# Designing a minibinder against ThiS

The target was the bacterial thiamine biosynthesis protein ThiS.

Target sequence: MQIIWDSPLQMNSLTVGKDTIWHKGMKITDLLIELKETRPVVGVLINGIYVSRSNFDKTKVPDKAHVEFILWREGMSLRELVSYHKEEGYVCAATIDGLLIPENNFDQTTIPRDAVVEFITFVEGG

Starting minibinder: QPKPAAPIPKAEFLAVLAEAARELGLDLADFELLEEPNGKRIPLSELPDVFRLHLPSDPGFTIRTYKIIRKQ

Predicted starting complex, target first:
Amino acid sequence: MQIIWDSPLQMNSLTVGKDTIWHKGMKITDLLIELKETRPVVGVLINGIYVSRSNFDKTKVPDKAHVEFILWREGMSLRELVSYHKEEGYVCAATIDGLLIPENNFDQTTIPRDAVVEFITFVEGG
Amino acid sequence: QPKPAAPIPKAEFLAVLAEAARELGLDLADFELLEEPNGKRIPLSELPDVFRLHLPSDPGFTIRTYKIIRKQ
């Protein structure tokens, strides 16, 4: 399944490895530079595992990884963003630039340009 | 460009958590805040009346997760 964020090109994923620009030790930051990606990438899924933008310069891309880019677009909702939270318990709230948003408002809350988003997640186990 | 976080009223934060806990069948008194990635555990009772989730220098489109986890 490919996530398409409002791009007519619909090219927001790839598999790296042999016959690509990938090399051993490549970080997500390096990959974005090599792809000349200038759109606002707010997250990446590496083999389905979410990596936040703040970790792009610390996260190596494995050989043969499937990489999917999460692109911000005007009108993007919190619901759309949180849909990538697959293994972190129940997201009960978020903040957008510090403003607290309960989960039941995620569908109608849009993410402004350059927003700082903080998810608050209930996790049963310690 | 860095964005300062707006302050969060403790009472509003706890009300949201209490509602979520009720929906999940949990007792909020059994839980505390875990700040990742640094692993700091913060008892909910010790939050200031107004506080902020810390992002002093992060650029725009930073995404961070805080967990409400069961006390040890």

All structures and effects described here were predicted by computation and judged at the binding interface, rather than measured.

## The loops and strand 3

Design 1 carried the mutations A6F, L53F and G60F. In the starting binder, which served as the first template, A6 lay against target G98, L53 packed against target E118 and I120, and G60 only grazed the surface. Predicted affinity was essentially unchanged. Each phenylalanine found an extra partner on the target: F6 reached L99, F53 reached T95 and F60 rested on R53. The binder's F61 meanwhile lost target R53, so gains and losses may have cancelled.

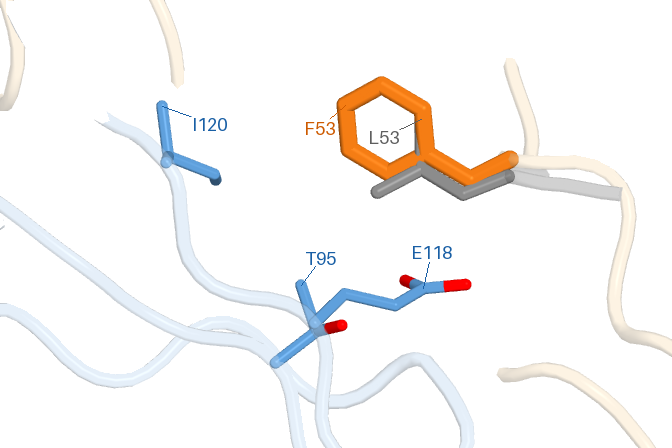
L53F beside target T95, E118 and I120, with the old side chain in gray, the new one in orange and target residues in blue. Only one of the repeated predictions is pictured each time, with dashes for its possible hydrogen bonds; the text follows the consensus of the predictions, so the two can differ.

Design 2 combined A5F, A6S, F13W and T62F. A5 had made little contact, A6 hydrogen-bonded through its backbone to target D97, F13 covered target L100 and I120, and T62 lay on target V116. This set was predicted to weaken binding. Although F5 settled onto target D97 and G98, S6 lost the backbone bond and W13 lost target L100. F62 stayed on target V116. The added bulk seemed mostly to displace existing contacts.

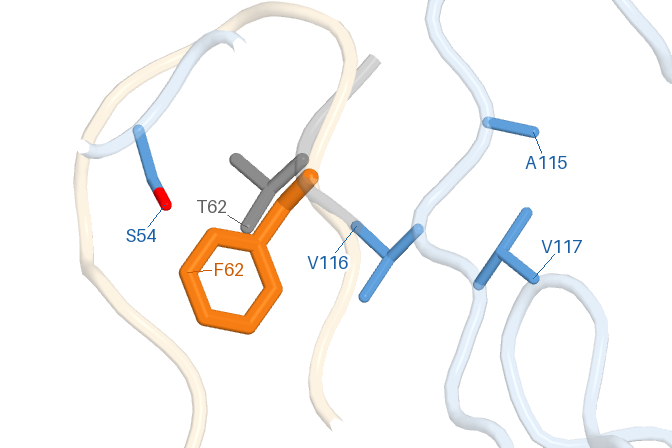
T62F with target S54, A115, V116 and V117.

Design 3 introduced E12V, H54N and I63L. E12 had rested on target L100, H54 had brushed target E118, and I63 had packed against target V42, L81 and F119. The design was predicted to bind about as tightly as the template. V12 drew away from target L100, N54 made a backbone hydrogen bond to target E118, and L63 packed against target V117 and F119. These looked like roughly even trades.

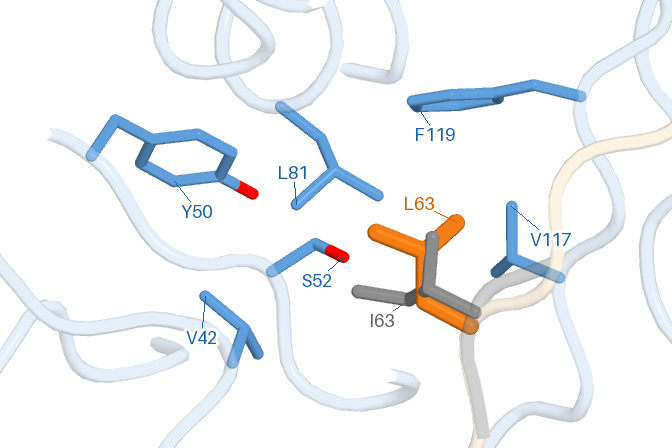
I63L among target V42, Y50, S52, L81, V117 and F119.

In design 4 the mutations were F13K, F61Y and T62F. F13 had covered target L100 and I120, F61 had nestled among target residues including V42, R53 and W72, and T62 had paired with the backbone of target V117. Predicted affinity was far lower, and the complex could not be modelled reliably. Placing a charge on a hydrophobic patch and a hydroxyl in a pocket could both be costly, but no contacts were available to check either idea.

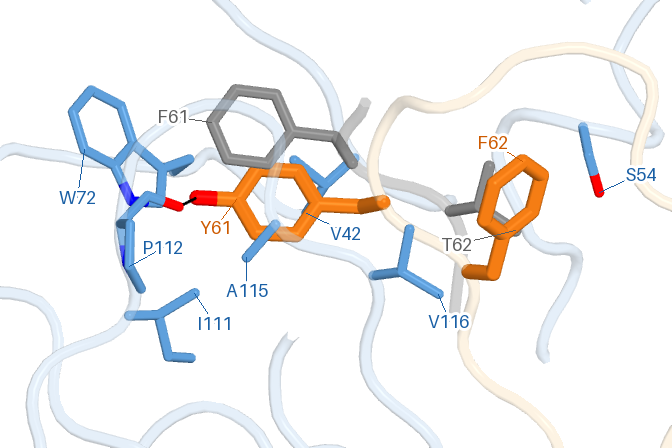
F61Y and T62F with target V42, S54, W72, I111, P112, A115 and V116.

## Helix 1 and neighbouring contacts

Design 5 made the changes L24R, I63V and K67H. L24 had packed against target Y90 and F122, I63 against target V42, L81 and F119, and K67 against target V123. Together they were predicted to strengthen binding, and this design became the template. R24 kept target Y90, while H67 hydrogen-bonded to target E87 and added packing with T121. V63 touched target Y50, L81, H85 and F119, and its backbone bonded to target S52. Valine suits a β-strand, and its smaller size may have let the strand sit closer, though its contribution was not isolated.

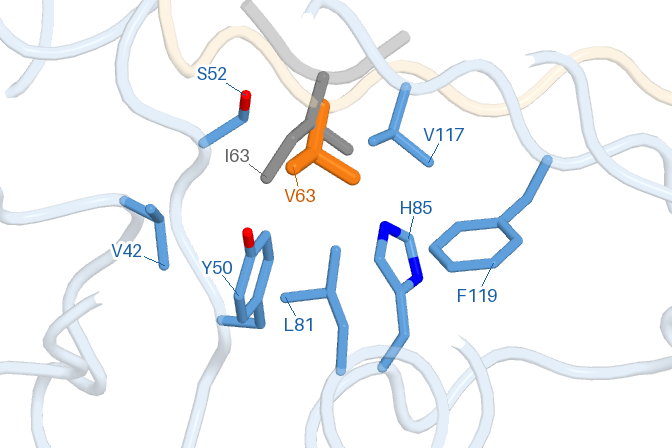
I63V among target V42, Y50, S52, L81, H85, V117 and F119.

Design 6 added A21F, L33H, H54G and T62S. A21 had scarcely reached target F122, and L33 had no lasting target contact. H54 had touched target V116 and E118, and T62 had packed against target S54 and V116. Predicted affinity was higher, so all four mutations were carried into a new template. F21 now packed against target F122, a plausible gain from bringing aromatic rings together. S62 gave up side-chain packing but kept its backbone bonds to target A115 and V117. Neither H33 nor G54 held a steady contact, so any effect of theirs was probably indirect.

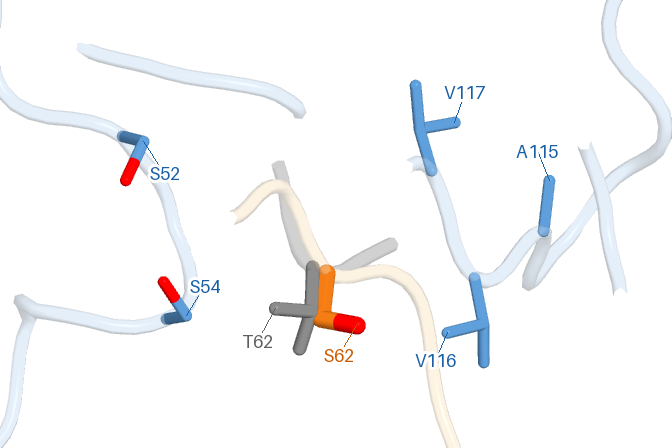
T62S with target S52, S54, A115, V116 and V117.

Design 7 tested A6H, D27S and D58E. A6 had rested on target G98, while both aspartates lacked stable partners on the target. Predicted affinity stayed about level, and the template was kept. H6 bonded to the backbone of target D97 and reached L99, while S27 and E58 remained out of contact. As with A6F, a ring appeared to fit at this loop position without a clear benefit.

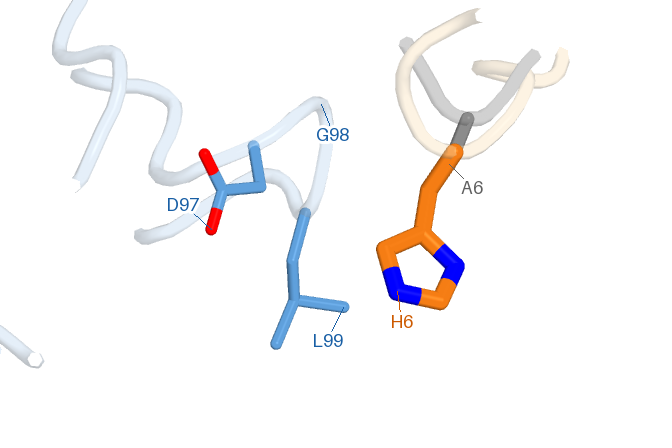
A6H beside target D97, G98 and L99.

## The far end of strand 3 and its surroundings

Design 8 comprised A5N, T65S, I68N and R70Q. T65 had packed against target F119 and T121, and I68 had covered target I120 while pairing with the backbone of T121. A5 and R70 had been peripheral. The design was predicted to bind much more weakly. S65, lacking threonine's methyl group, only skimmed target F119, and N68 moved along to target F122 and V123. A new bond from Q70 to target G125 apparently could not offset the loss of β-branched residues that had seated the strand.

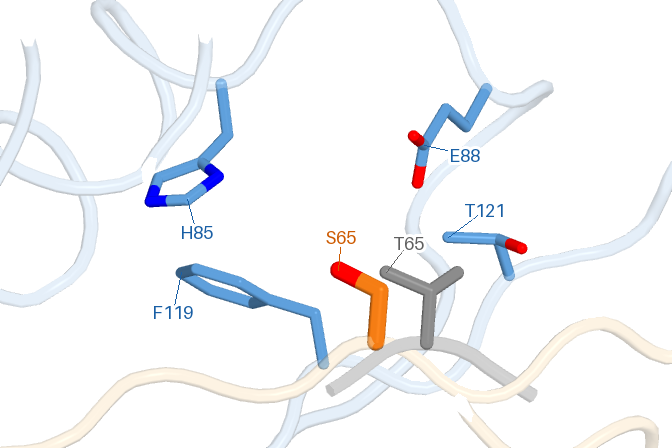
T65S with target H85, E88, F119 and T121.

Design 9 brought together I8F, L53D, I68M and R70K. L53 had lain on target E118 and I68 on target I120, whereas I8 and R70 made only glancing contacts. These mutations were predicted to weaken binding greatly. F8 gained target L100 and K70 formed a salt bridge with target E124, but D53 lost contact, perhaps repelled by target E118. M68 shifted just as N68 had, suggesting that hydrophobicity alone did not replace isoleucine's shape.

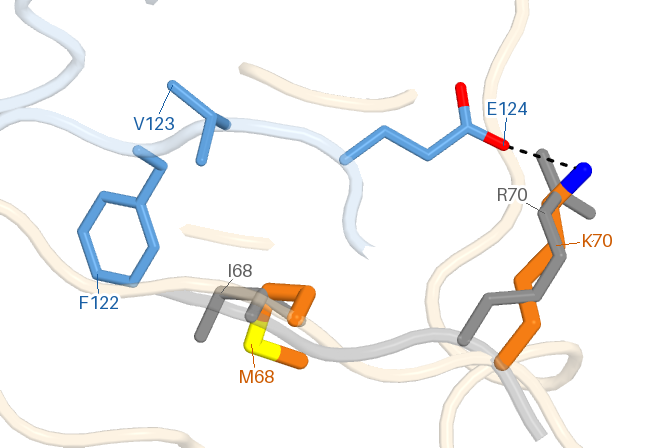
I68M and R70K near target F122, V123 and E124, with the old binder superimposed on the new pose.

Design 10 carried V16T, L53F and Y66R. V16 had packed against target L100 and P102, L53 against target E118, and Y66 across target E118 and I120. Predicted affinity was lower. T16 kept the same partners, F53 spread onto target T95 and I120, and R66 formed a salt bridge with target E118 while retaining its backbone pairing. The contacts did not explain the decline, although burying threonine's hydroxyl against nonpolar residues may have been a cost.

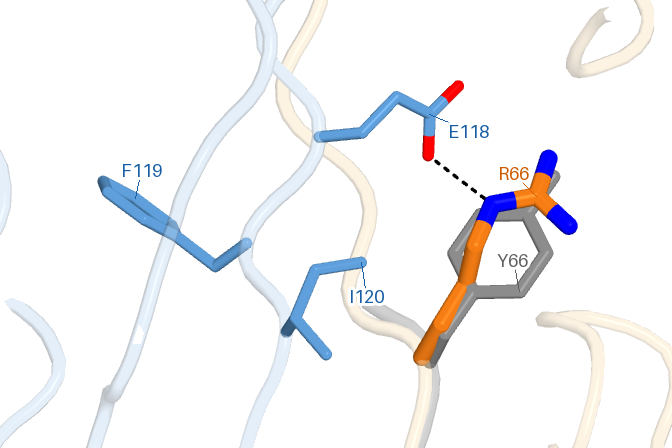
Y66R with target E118, F119 and I120.

## The pocket around target V42

Design 11 combined I8Y, F61Y, V63Q and I68R. I8 had been marginal, but F61 had filled the pocket lined by target V42, L81, I111 and V117. V63 had packed against target S52 and F119, and I68 against target I120. Binding was predicted to be far weaker. The binder shifted: Y61 left the pocket, Q63 moved to target N55 and R68 only brushed target V123. Y8 gained hydrogen bonds around target L99, but making the hydrophobic anchors more polar had probably unseated the strand.

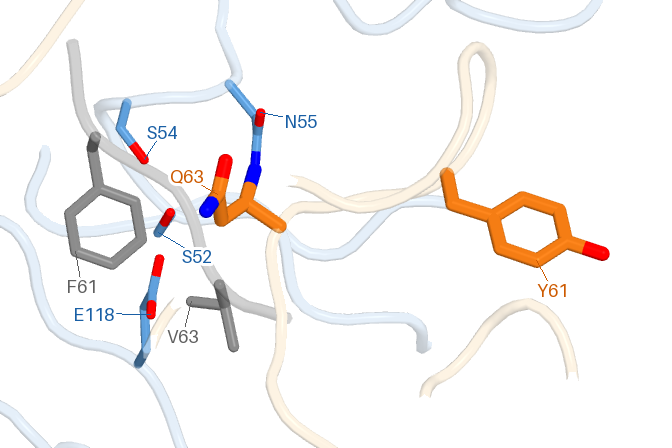
F61Y and V63Q with target S52, S54, N55 and E118, with the old binder overlaid on the new pose.

In design 12 the mutations were A20V, R24K, F31L and F61Y. A20 had faced target C92, R24 and F31 had both touched target F122, and F61 had occupied the pocket. Predicted affinity was much lower. V20 added target Y90 and L31 kept target F122, which K24 lost. Y61 stayed near target V42 and bonded to the backbone of target D114, but lost target L81, I111 and V117. Its hydroxyl may have been ill-suited to that nonpolar lining.

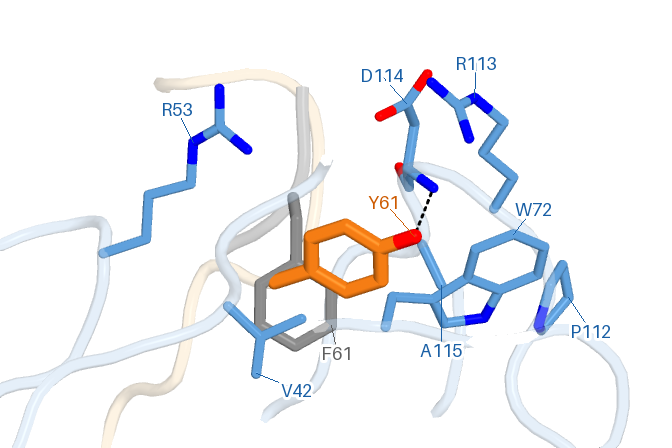
F61Y among target V42, R53, W72, P112, R113, D114 and A115.

Design 13 introduced K3I, F13V, E23L and F61Y. K3 had formed a salt bridge with target D97, F13 had covered target I120, E23 had sat near the like charge of target E103, and F61 had been in the pocket. The design was predicted to bind far more weakly. L23 removed the like-charge pairing, but I3 could not form the salt bridge, V13 lost contact, and Y61 left the pocket as the binder shifted. The recurring result pointed to F61Y, although it was never tested alone.

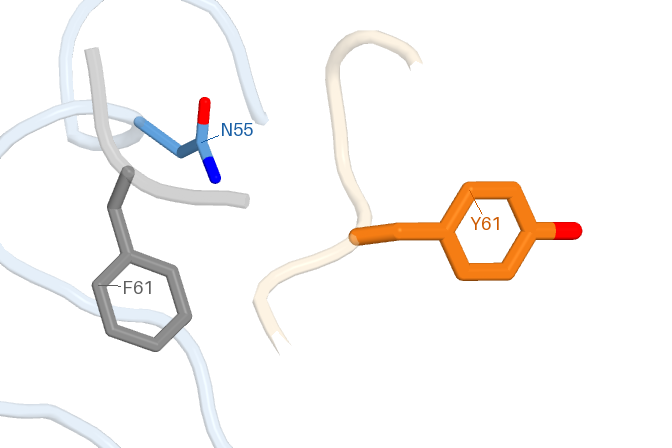
F61Y near target N55, with the old binder laid over the new pose.

## Side chains in and around the paired strand

Design 14 made the changes F21W, V63I and R64E. F21 had packed against target F122, V63 had bonded through its backbone to target S52 and S54, and R64 had formed a salt bridge with target E118. The set was predicted to weaken binding sharply. W21 kept its partner, while I63 returned to its original packing without the serine bonds. E64 hydrogen-bonded to target S54 but placed a negative charge against target E118, a likely source of repulsion.

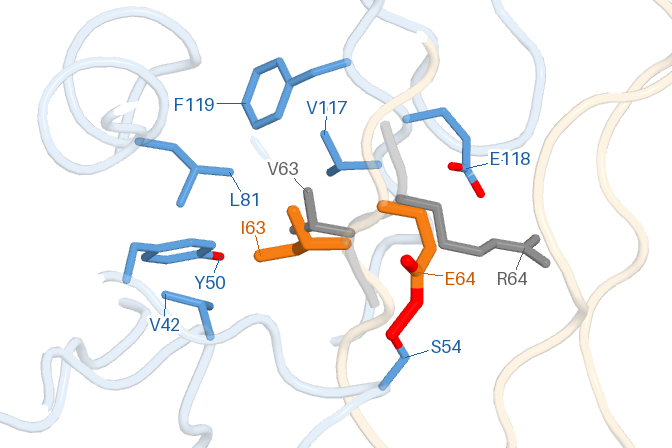
V63I and R64E with target V42, Y50, S54, L81, V117, E118 and F119.

Design 15 tested A6G, F31D and H67W. A6 had rested on target G98 and F31 on target F122, while H67 only grazed target E88 and T121 in this template. Predicted affinity was lower. W67 packed against target T121 and V123, but the binder's T65 and Y66 each lost an interaction with target T121. G6 loosened and D31 lost contact, consistent with aspartate being a poor partner for an aromatic ring.

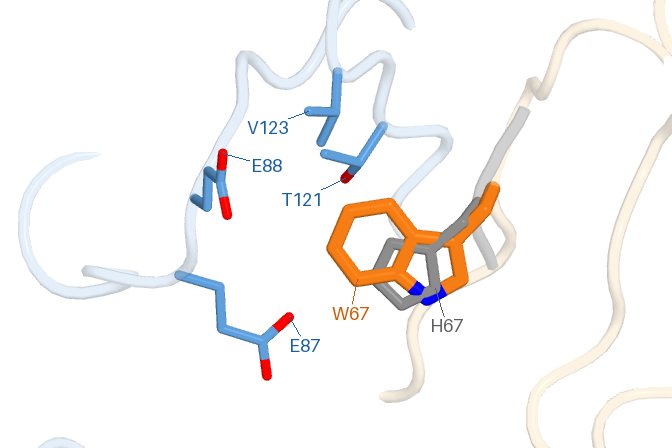
H67W beside target E87, E88, T121 and V123.

Design 16 comprised V16I, L17V and R64F. V16 had touched target L100 and P102, L17 had touched target I120, and R64 had paired with the charge of target E118. It was predicted to bind more weakly than the template. I16 kept its contacts and V17 switched to target C92. F64 preserved the backbone bonds and packed against target V116 and E118, but this seemed a poor exchange for the salt bridge.

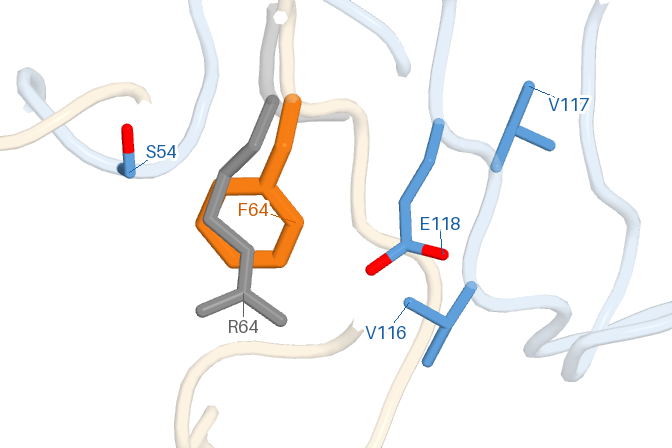
R64F with target S54, V116, V117 and E118.

Design 17 carried E12Q, F61M, R64K and H67F. E12 had lain on target L100, F61 had filled the pocket, R64 had bridged to target E118, and H67 had made little contact. These mutations were predicted to weaken binding. Q12 kept its partner and F67 packed against target T121 and V123. M61 retained target V42 but lost target L81, I111 and V117, and K64 made no salt bridge despite its charge. Phenylalanine's shape and arginine's reach may both have mattered.

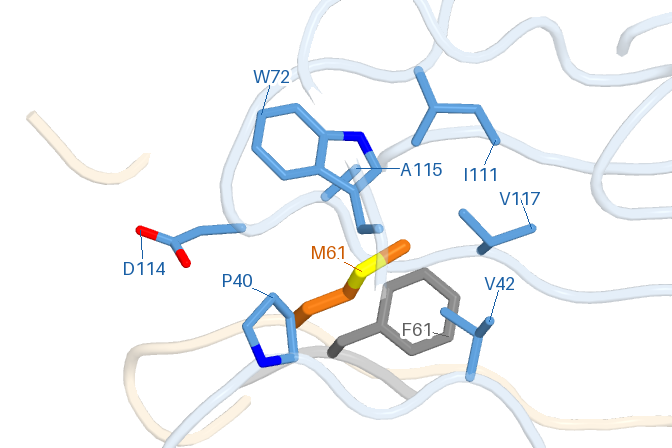
F61M among target P40, V42, W72, I111, D114, A115 and V117.

Design 18 combined E12R, F61L and I68F. E12 had packed against target L100, F61 within the pocket, and I68 against target I120. Predicted affinity was lower. R12 stayed on target L100, but the binder shifted, L61 left the pocket, and F68 moved to target F122 and V123. K3 also lost its salt bridge with target D97. Even hydrophobic replacements appeared unable to hold the strand in place.

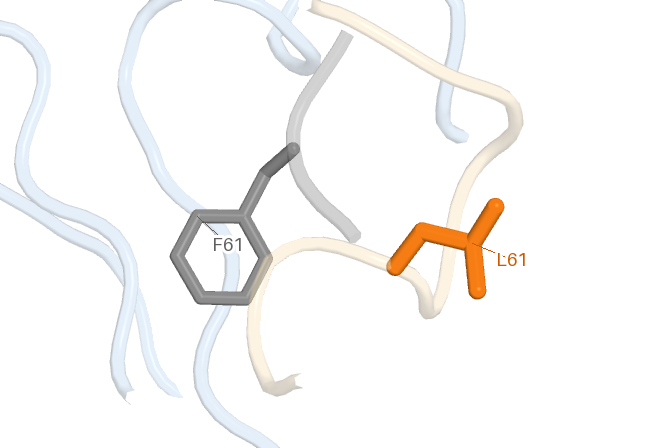
F61L, with the old binder superimposed on the new pose and no target residue near enough to draw.

## The final complex

Design 6 was the best overall, with a confidently modelled interface and a predicted affinity far higher than that of the starting binder. It carried A21F, L24R, L33H, H54G, T62S, I63V and K67H.

Final sequence: QPKPAAPIPKAEFLAVLAEAFRERGLDLADFEHLEEPNGKRIPLSELPDVFRLGLPSDPGFSVRTYHIIRKQ

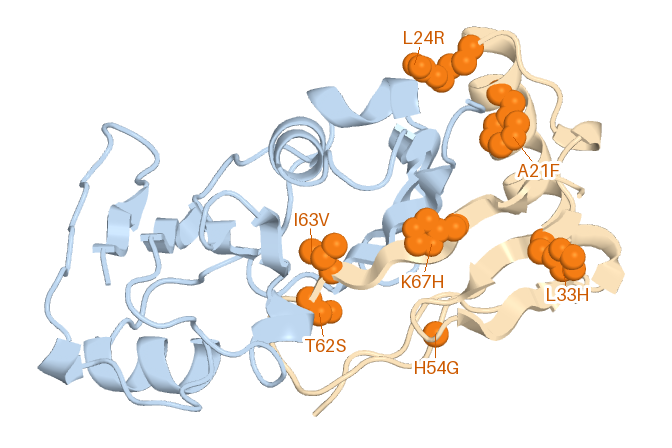
The final complex, with the target in pale blue, the binder in pale orange and side chains that differ from the start as orange spheres.

## What ThiS wants from a binder

Because mutations always came in groups, preferences at single positions remained inferences. The predictions favored a strand, binder residues 62 to 68, paired backbone to backbone with target A115 to T121. Just before it, F61 filled the pocket around target V42, and every design with tyrosine, methionine or leucine there had lower predicted affinity. Along the strand, the favored side chains were a small S62, a compact V63, R64 opposite target E118, the β-branched T65 and I68, and an aromatic Y66.

On the helix side, the predictions favored nonpolar cover: F13 and L17 on target I120, V16 on target L100 and P102, and F21, L26 and F31 around target F122. K3 supplied a positive partner for target D97, while positions 6, 27 and 58 appeared more tolerant.

The predictions argued against negative charge near target E118, polar replacements for the hydrophobic anchors, and changes that moved the strand out of register. Extra contacts at the rim did not make up for a disturbed pocket or strand.